The target is a Kazal-like domain-containing protein from Noctuidae.

Target sequence: MDYKLVFFVALMMSSAMSVPRGPSCPCPKIYMPVCAMVSNHKTTFNSMCEYQCEQNFVLHNGGTMELLYTGSRCQ

Starting antibody, numbered sequentially along each chain: VH: EVQLQQSGAELVRPGASVKLSCTTSGFDIIDTLLHWVKQRPEQGLEWIGRLQPDNGIVKYDPKFQGKATITVDTSSNTAYLHLSSLTSEDTAVYYCDGLHPNDKLDYWGPGTSVTVSS VL: DIVMTQSPSSLTVTTGEKVTMTCKSSQSLYLSSYNEDLLTWYQQKPGQSPKLLIYWASTRASGVPDRFTGSGSGTDFTLSISGVQAEDLAVYYCQNALGSPVTFGAGTKLELK

Structure prediction before any mutation:
């Protein structure tokens, strides 16, 4: 099984389906949204903490991630 | 004024299901992050999960996976907590707890009482 | 899961007294990326939902009287009320606000004599 492909799909699906198959980082209970481009998809993160948590995982598995802006959800 | 409204009390039998609602008033639910919390009189407060309404992403406490399903209808500014296969352990008050963007404060709904009795 | 232990379970006081209650976590709540201790205090008055008092260990939420003081760090936290008033009758909960899952203490019930 391709670890990178399965892990990417599981992470995206985990975020949508609440299955904890991707990275797990302790992050504060806050809503300070950031918008990022994750492998050509705009994704809203609940805080910079969740963004950084996912960034470590995505970059390690050969994907791309770019912070677009902070202070609001993706429009 | 910014408010969370919750559905009325439920009296249900074991094995049934129930669907509780949390509706935003004075702001758009898509601009929030919502948590659900269970409170039993002798067991205190338990976190069920959180919903990101703009994309429908939910994260659950593992203890509630299979028991709870959190969904949202953004057009009606309403989030839902569905509880399945009810037992006496599900008798509780269920709160929604809303977070506004760029604010470290949260705001709780009034709670919905669910009573499971045979 | 991070276990939150509150003590005492209840307090009975008269108005004007100072009260102190504690909350201990089984793991540090300090998050270095934020340089904050992610502990929250809630007040729940009879028949009401919880209301935010203190976030990140020591910061009072908007509208909370300054007689409420949060302190502590790491695993040991304290809520103090100087000059308790009749309206302070409530159960006080601490919450681990450090990620998933969020956990709560069992509460300290404040009663007036």
């Amino acid at each position: 099984m391709d670890y990178k492909l399965v892990f990417f799909v599981a992470l995206m699906m985990s975020s949508a389906m609440s299955v904890p198959r991707g990275p797990s980082c302790p992050c504060p209970k806050i809503y300070m949204p950031v918008c990022a481009m994750v492998s050509n998809h705009k994704t809203t993160f609940n805080s910079m903490c969740e963004y950084q948590c996912e960034q470590n995982f995505v970059l390690h598995n050969g994907g791309t991630m770019e912070l677009l802006y902070t202070g609001s959800r993706c429009q | 004024e910014v408010q969370l409204q919750q559905s009325g009390a439920e009296l249900v039998r074991p094995g049934a299901s129930v669907k509780l609602s949390c509706t935003t008033s004075g702001f758009d639910i898509i601009d929030t992050l919502l948590h659900w919390v269970k409170q039993r009189p002798e067991q205190g407060l338990e976190w069920i999960g959180r919903l990101q309404p703009d994309n429908g992403i939910v994260k659950y406490d593992p203890k509630f996976q299979g028991k709870a399903t959190i969904t949202v209808d953004t057009s009606s500014n309403t989030a839902y907590l569905h509880l399945s296969s009810l037992t006496s352990e599900d008798t509780a008050v269920y709160y929604c707890d809303g977070l506004h963007p760029n604010d470290k404060l949260d705001y709780w709904g009034p709670g919905t009482s669910v009573t499971v009795s045979s | 899961d991070i276990v939150m232990t509150q003590s005492p379970s209840s307090l009975t006081v008269t108005t004007g007294e100072k009260v102190t209650m504690t909350c201990k976590s089984s793991q540090s709540l300090y998050l270095s990326s934020y340089n904050e201790d992610l502990l929250t205090w809630y007040q729940q008055k009879p028949g009401q939902s919880p209301k935010l008092l203190i976030y990140w260990a020591s910061t009072r939420a908007s509208g909370v009287p300054d007689r409420f003081t949060g302190s502590g760090s790491g695993t040991d936290f304290t809520l103090s009320i100087s000059g308790v008033q009749a309206e302070d009758l409530a159960v006080y909960y601490c919450q681990n606000a450090l990620g998933s899952p969020v956990t709560f203490g069992a509460g300290t019930k404040l009663e007036l004599k």

All structures and binding effects described here are predicted by computation rather than measured at the bench.

What happens when the starting antibody, our first reference, receives heavy-chain V58T, L99G and K104T with light-chain P101Y? V58 hydrogen-bonds through its backbone to target S18, L99 lies against target K29, I30 and Y31, and K104 meets target M32; P101 has no lasting contact. Predicted binding is sharply reduced, and the candidate cannot be placed reliably. Stripping away the leucine side chain is one plausible cause.

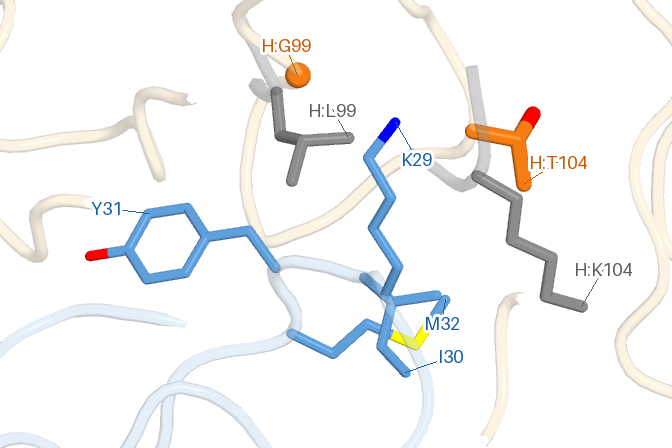
Heavy-chain L99G and K104T, overlaid on the earlier pose near target K29, I30, Y31 and M32, with old side chains gray, new ones orange and target residues blue. These views use one predicted model apiece and draw its polar contacts as dashes; only those that persist from model to model count as bonds in the text.

How about heavy-chain D54E, V58T and P101A with light-chain L31H? D54 hydrogen-bonds to target T44 and touches R73, V58 bonds to target S18, P101 rests against target Y31 and P33, and L31 against target P28. The predicted effect is negative. Alanine keeps the proline's contacts, but glutamate loses R73, threonine loses S18 and histidine only grazes the target. Any of these losses could contribute.

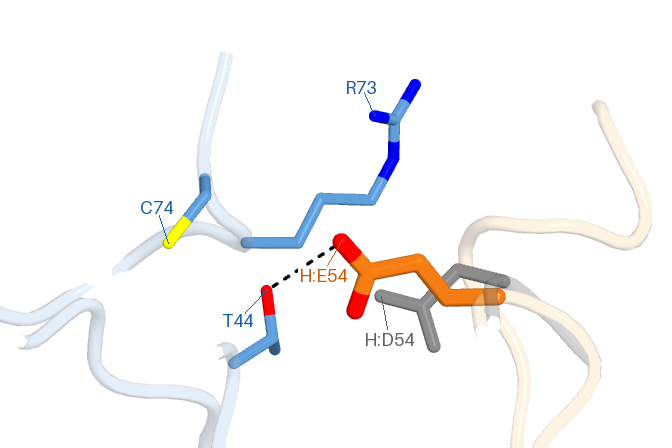
Heavy-chain D54E beside target T44, R73 and C74.

What does light-chain S33L do at a CDR-L1 position with no lasting target contact? It is predicted to weaken binding. The leucine does reach target C49, so the contacts do not explain the result.

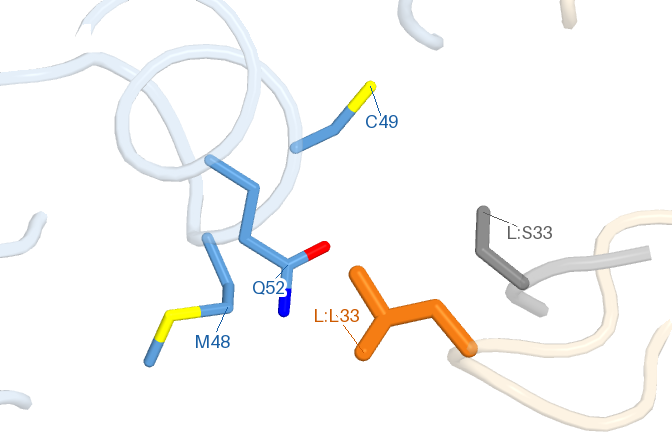
Light-chain S33L near target M48, C49 and Q52.

Does heavy-chain I57L matter, given that this CDR-H2 isoleucine has no persistent partner on the target? Predicted binding is essentially unchanged. Leucine finds no partner either, which probably makes the exchange harmless.

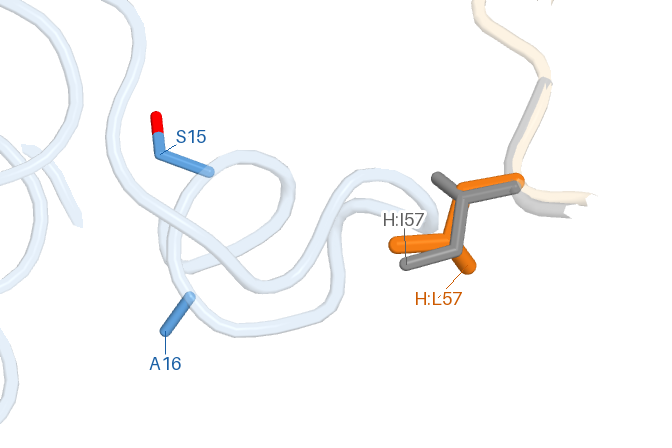
Heavy-chain I57L with target S15 and A16.

What follows from light-chain L38F, where the CDR-L1 leucine sits against target P28? Predicted binding is improved, and this candidate becomes the reference. Phenylalanine keeps that contact, and its flat ring probably fits the proline better. Nearby, light-chain W56 moves from target I30 to M32 and light-chain V102 reaches target K29, while heavy-chain N102 loses some contact with target G71.

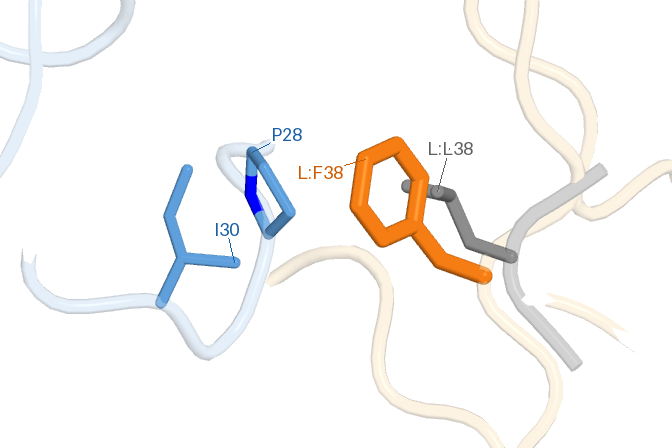
Light-chain L38F beside target P28 and I30.

What of light-chain A97L, at a CDR-L3 alanine that shares a backbone hydrogen bond with target K29? The predicted effect is negative. That bond survives and the light chain gains contacts with target C27 and I30, but heavy-chain H35, D97 and L99 all lose K29, including the D97 salt bridge. The larger side chain seems to disturb the lysine's seat between the chains.

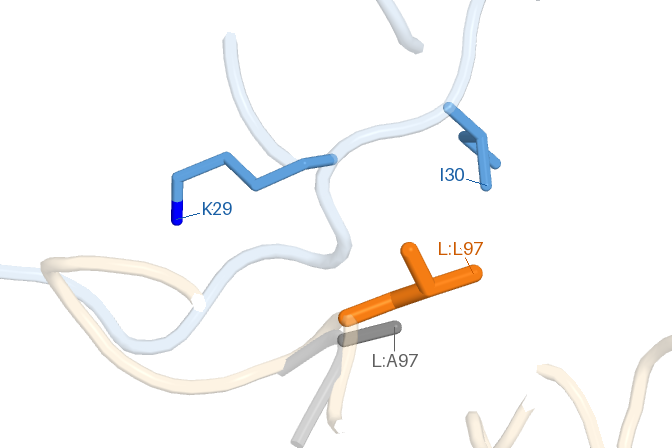
Light-chain A97L beside target K29 and I30.

How does a candidate with heavy-chain L33T, R50Y, Q52K and P101R fare? L33 touches target Y31 and N46, R50 forms a salt bridge with target E50, Q52 bonds to the backbone of target T44, and P101 meets target Y31 and P33. Predicted binding is greatly reduced, and no dependable complex emerges. Removing a charge pair while putting a long, charged arginine against rings may be too disruptive, though no replacement is isolated.

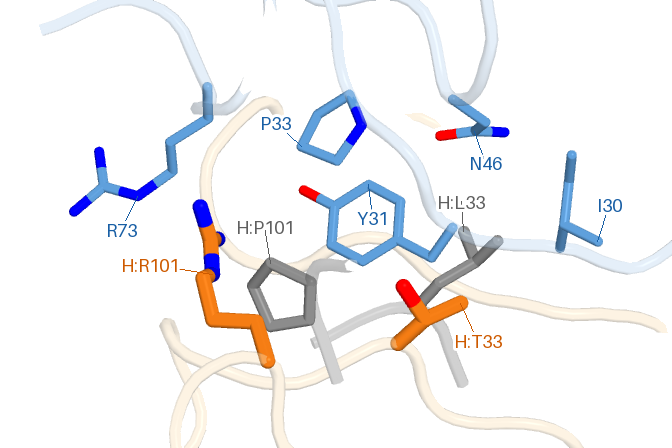
Heavy-chain P101R and L33T, overlaid on the earlier pose near target Y31, P33 and N46.

What if heavy-chain I30L and D54E join light-chain L31H and G99T? I30 touches target R73, D54 engages target T44 and R73, L31 meets target P28, and G99 skims target P26 and C27. The set is predicted to weaken binding. The light-chain replacements keep their contacts and the leucine adds a backbone bond to R73, but glutamate again loses R73, and heavy-chain K104 and light-chain W56 release target M32. Aspartate's shorter reach may suit this spot better.

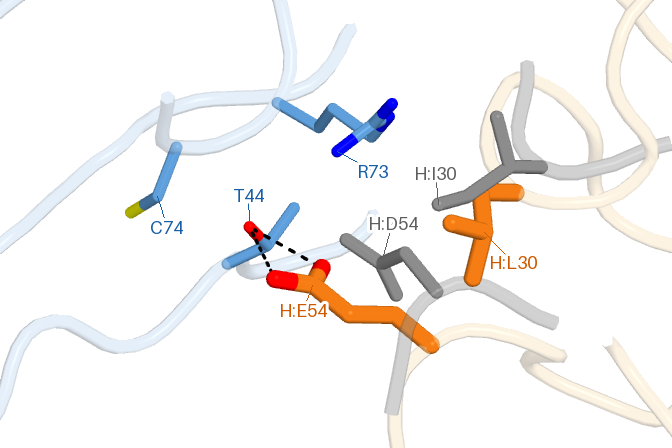
Heavy-chain D54E and I30L near target T44, R73 and C74.

Now what about heavy-chain R50N, N102I and D106E with light-chain F38W? R50 pairs with target E50, N102 hydrogen-bonds to the backbone of target Y31 and G71, D106 pairs with target K29, and F38 covers target P28. The predicted effect is strongly negative. Glutamate keeps the K29 salt bridge and tryptophan touches both P28 and target I30, but the new asparagine and isoleucine hold nothing steadily, and target M32 loses its partners. The missing polar bonds are likely contributors.

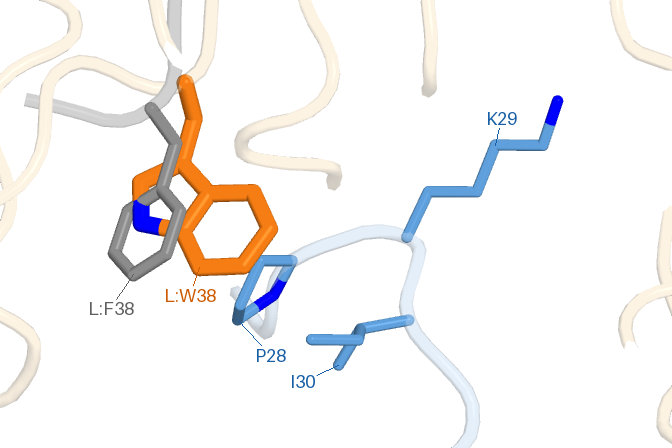
Light-chain F38W beside target P28, K29 and I30.

Where do heavy-chain I30T and K104L with light-chain P101T and V102L lead? I30, K104 and V102 touch target R73, M32 and K29 respectively, while P101 has no regular partner. Predicted binding stays about level. Threonine at heavy-chain 30 hydrogen-bonds to R73 and both leucines keep the old contacts, though light-chain L31 loses target P28. Gains and losses may cancel.

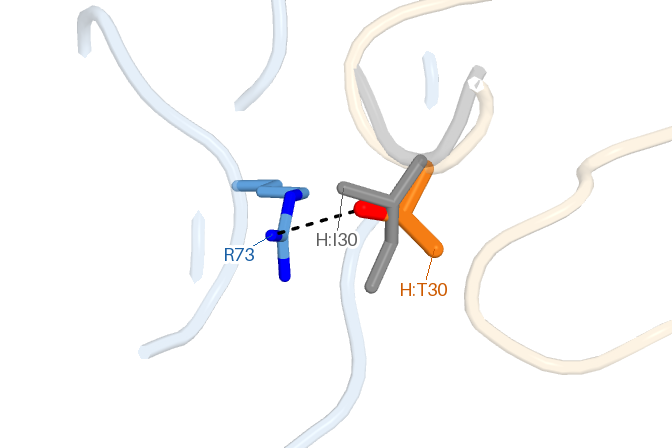
Heavy-chain I30T beside target R73, with the old binder overlaid on the new pose.

How much difference does heavy-chain L99V make, where the CDR-H3 leucine lies along target K29, I30 and Y31? It is predicted to weaken binding severely. Valine touches the same residues, yet heavy-chain P101 loses target P33, heavy-chain K104 loses target M32 and light-chain V102 loses K29. A shorter side chain, branched close to the backbone, may shift how the whole loop sits.

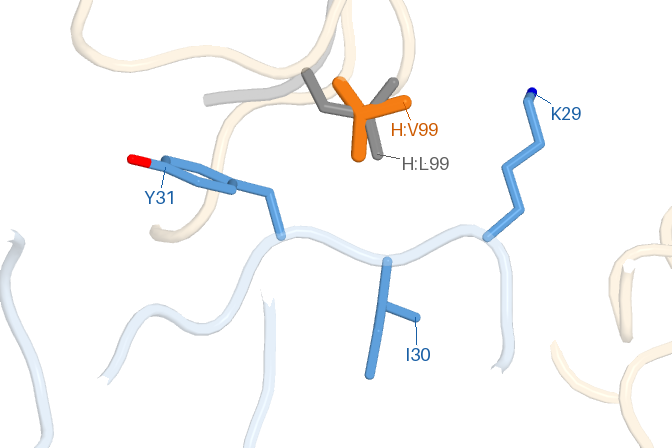
Heavy-chain L99V against target K29, I30 and Y31.

And light-chain G99T alone, at the CDR-L3 glycine that brushes target P26 and C27? The predicted effect is neutral. Threonine makes firmer contact with P26, apparently too small a gain to matter by itself.

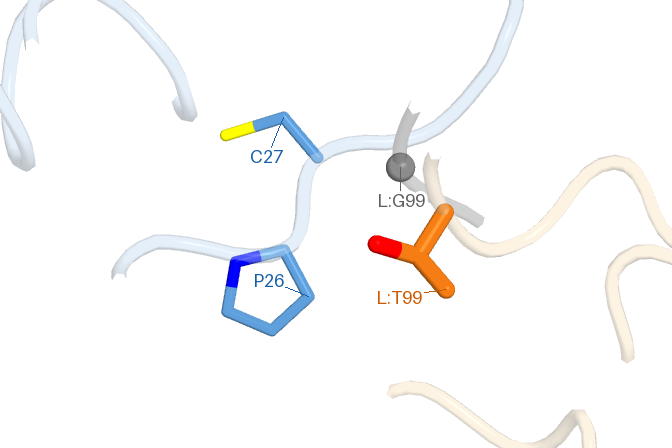
Light-chain G99T beside target P26 and C27.

What comes of heavy-chain T32I, L99Q, N102D and K104D? T32 grazes target Y31, L99 spans target K29 to Y31, N102 bonds to target Y31 and G71, and K104 meets target M32. Predicted binding is heavily reduced. Glutamine retains only Y31, neither aspartate holds the target, and light-chain Y42 loses its hydrogen bond to K29. This largely hydrophobic stretch probably offers little to extra polar and acidic groups.

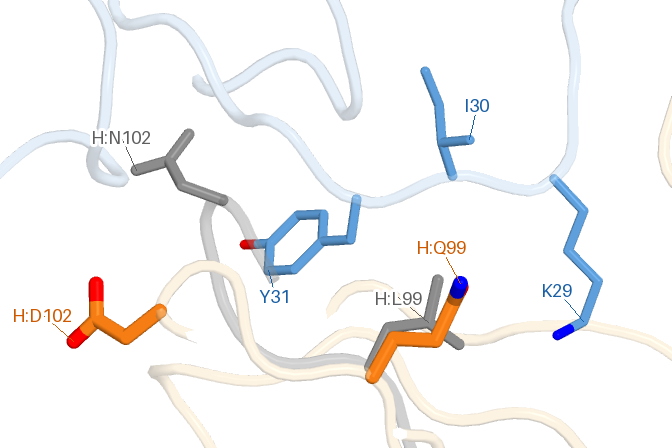
Heavy-chain L99Q and N102D near target K29, I30 and Y31, with the old binder overlaid on the new pose.

What about heavy-chain N55R, P101A and L105E with light-chain G99T? N55 just reaches target T44, P101 rests against target Y31 and P33, L105 has no stable contact, and G99 skims target P26 and C27. The predicted effect is positive, and all four replacements pass into the new reference. Arginine lies along target T43 and T44, alanine keeps the proline's contacts, threonine meets P26 and glutamate stays unengaged. Heavy-chain Q52 gains a hydrogen bond to target N46, and heavy-chain D54 now forms a salt bridge with target R73, although light-chain V102 loses target K29. A firmer CDR-H2 grip is a reasonable explanation, but no single replacement can take the credit.

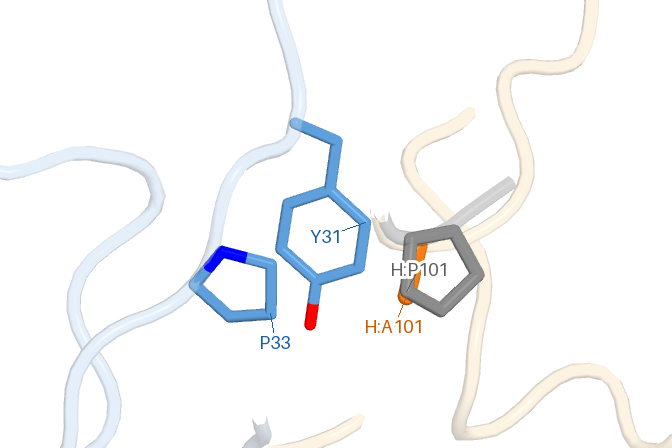
Heavy-chain P101A beside target Y31 and P33.

Does heavy-chain I30L alone alter things, where the CDR-H1 isoleucine touches target R73? Predicted binding is about the same. Leucine preserves the contact, suggesting that exact branching matters little here.

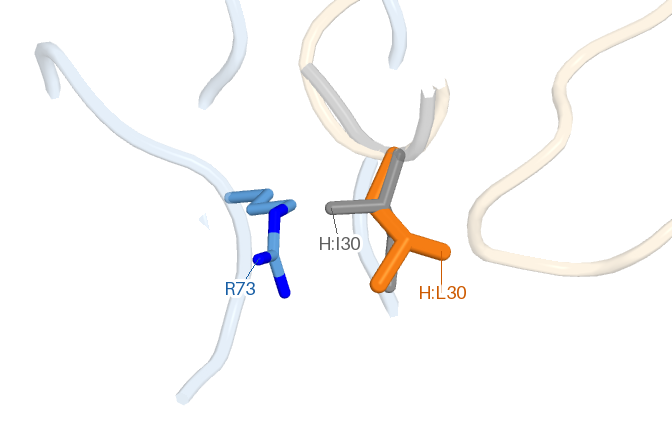
Heavy-chain I30L beside target R73, with the old binder overlaid on the new pose.

What does light-chain L31H do by itself, in place of the leucine against target P28? The predicted effect is negligible. Histidine keeps P28 and adds a hydrogen bond to the backbone of target P26, perhaps only offsetting the cost of shielding a polar ring from water.

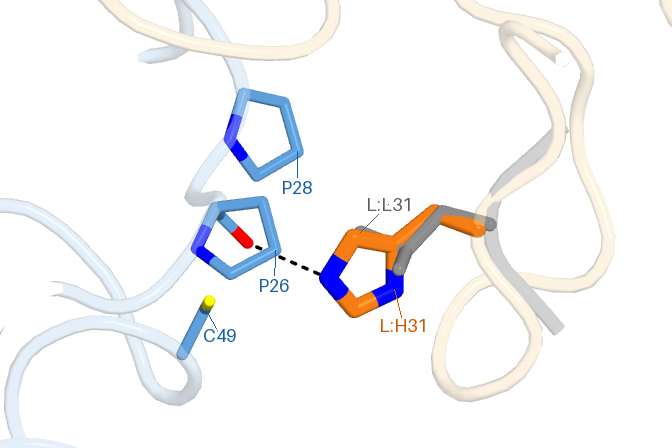
Light-chain L31H near target P26, P28 and C49.

How do heavy-chain D31L, T32A, D54N and L99I behave together? Both aspartates form salt bridges with target R73, D54 also bonds to target T44, T32 lies at the edge of target Y31, and L99 touches target K29 and I30. They are predicted to weaken binding drastically, leaving no trustworthy placement. R73 is deprived of its acidic partners and isoleucine shares valine's early branching, so either change could be responsible.

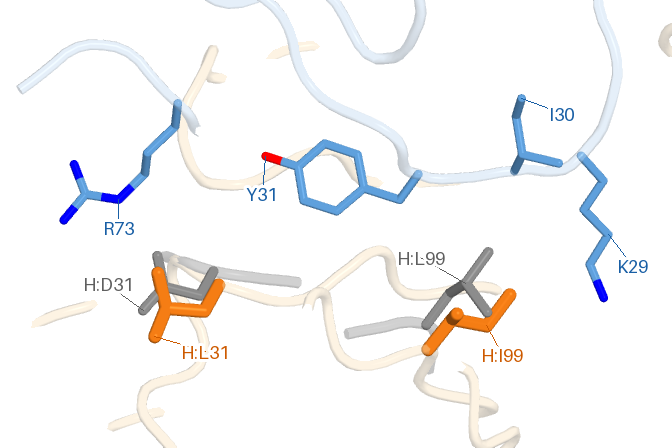
Heavy-chain L99I and D31L, overlaid on the earlier pose near target K29, I30, Y31 and R73.

What does light-chain S33L do in the present reference, where the serine still lacks a partner? Predicted binding is roughly unchanged. Leucine reaches target C49 and Q52, and light-chain Y34 bonds to target S47, but heavy-chain R50 loses its salt bridge to target E50. The contrast with its earlier outcome suggests that the surrounding design matters.

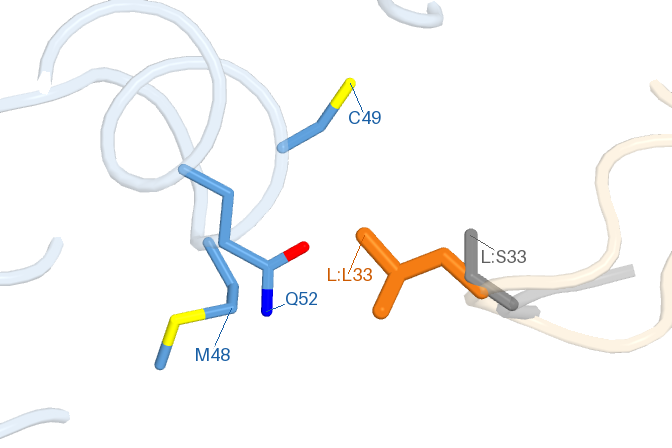
Light-chain S33L with target M48, C49 and Q52.

The best design overall carries heavy-chain N55R, P101A and L105E with light-chain L38F and G99T. Its modelled interface is confident, and its predicted binding is improved over the start.

Final sequence: VH: EVQLQQSGAELVRPGASVKLSCTTSGFDIIDTLLHWVKQRPEQGLEWIGRLQPDRGIVKYDPKFQGKATITVDTSSNTAYLHLSSLTSEDTAVYYCDGLHANDKEDYWGPGTSVTVSS VL: DIVMTQSPSSLTVTTGEKVTMTCKSSQSLYLSSYNEDFLTWYQQKPGQSPKLLIYWASTRASGVPDRFTGSGSGTDFTLSISGVQAEDLAVYYCQNALTSPVTFGAGTKLELK

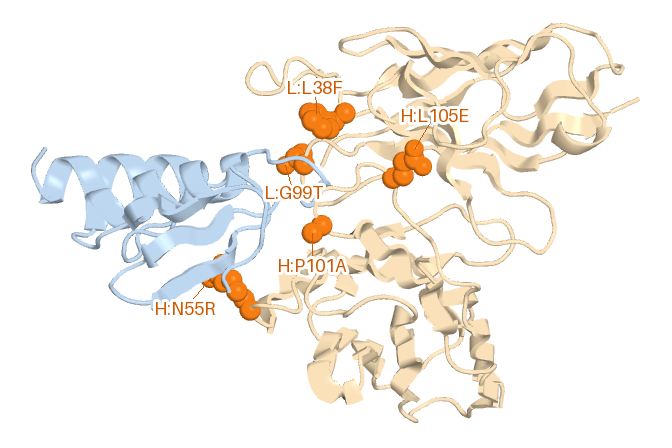
The whole final complex, with the target pale blue, the binder pale orange and side chains that differ from the start as orange spheres.

The predictions favor a binder that encloses target K29, with acids at heavy-chain 97 and 106, a hydrogen-bonding tyrosine at light-chain 42 and a small residue at light-chain 97. Along the neighboring target loop, they favor phenylalanine at light-chain 38 against P28, leucine at heavy-chain 99 against K29 and I30, and asparagine at heavy-chain 102 bonding to the backbone of Y31 and G71.

They also favor matched charges: aspartates at heavy-chain 31 and 54 for target R73, and arginine at heavy-chain 50 for target E50. Arginine at heavy-chain 55 suits target T43 and T44, though that evidence comes only from a combination. Heavy-chain 30 and 57 and light-chain 31 tolerate some variation. The predictions argue against replacing heavy-chain L99, crowding target K29, or giving up salt bridges for extra hydrophobic contact.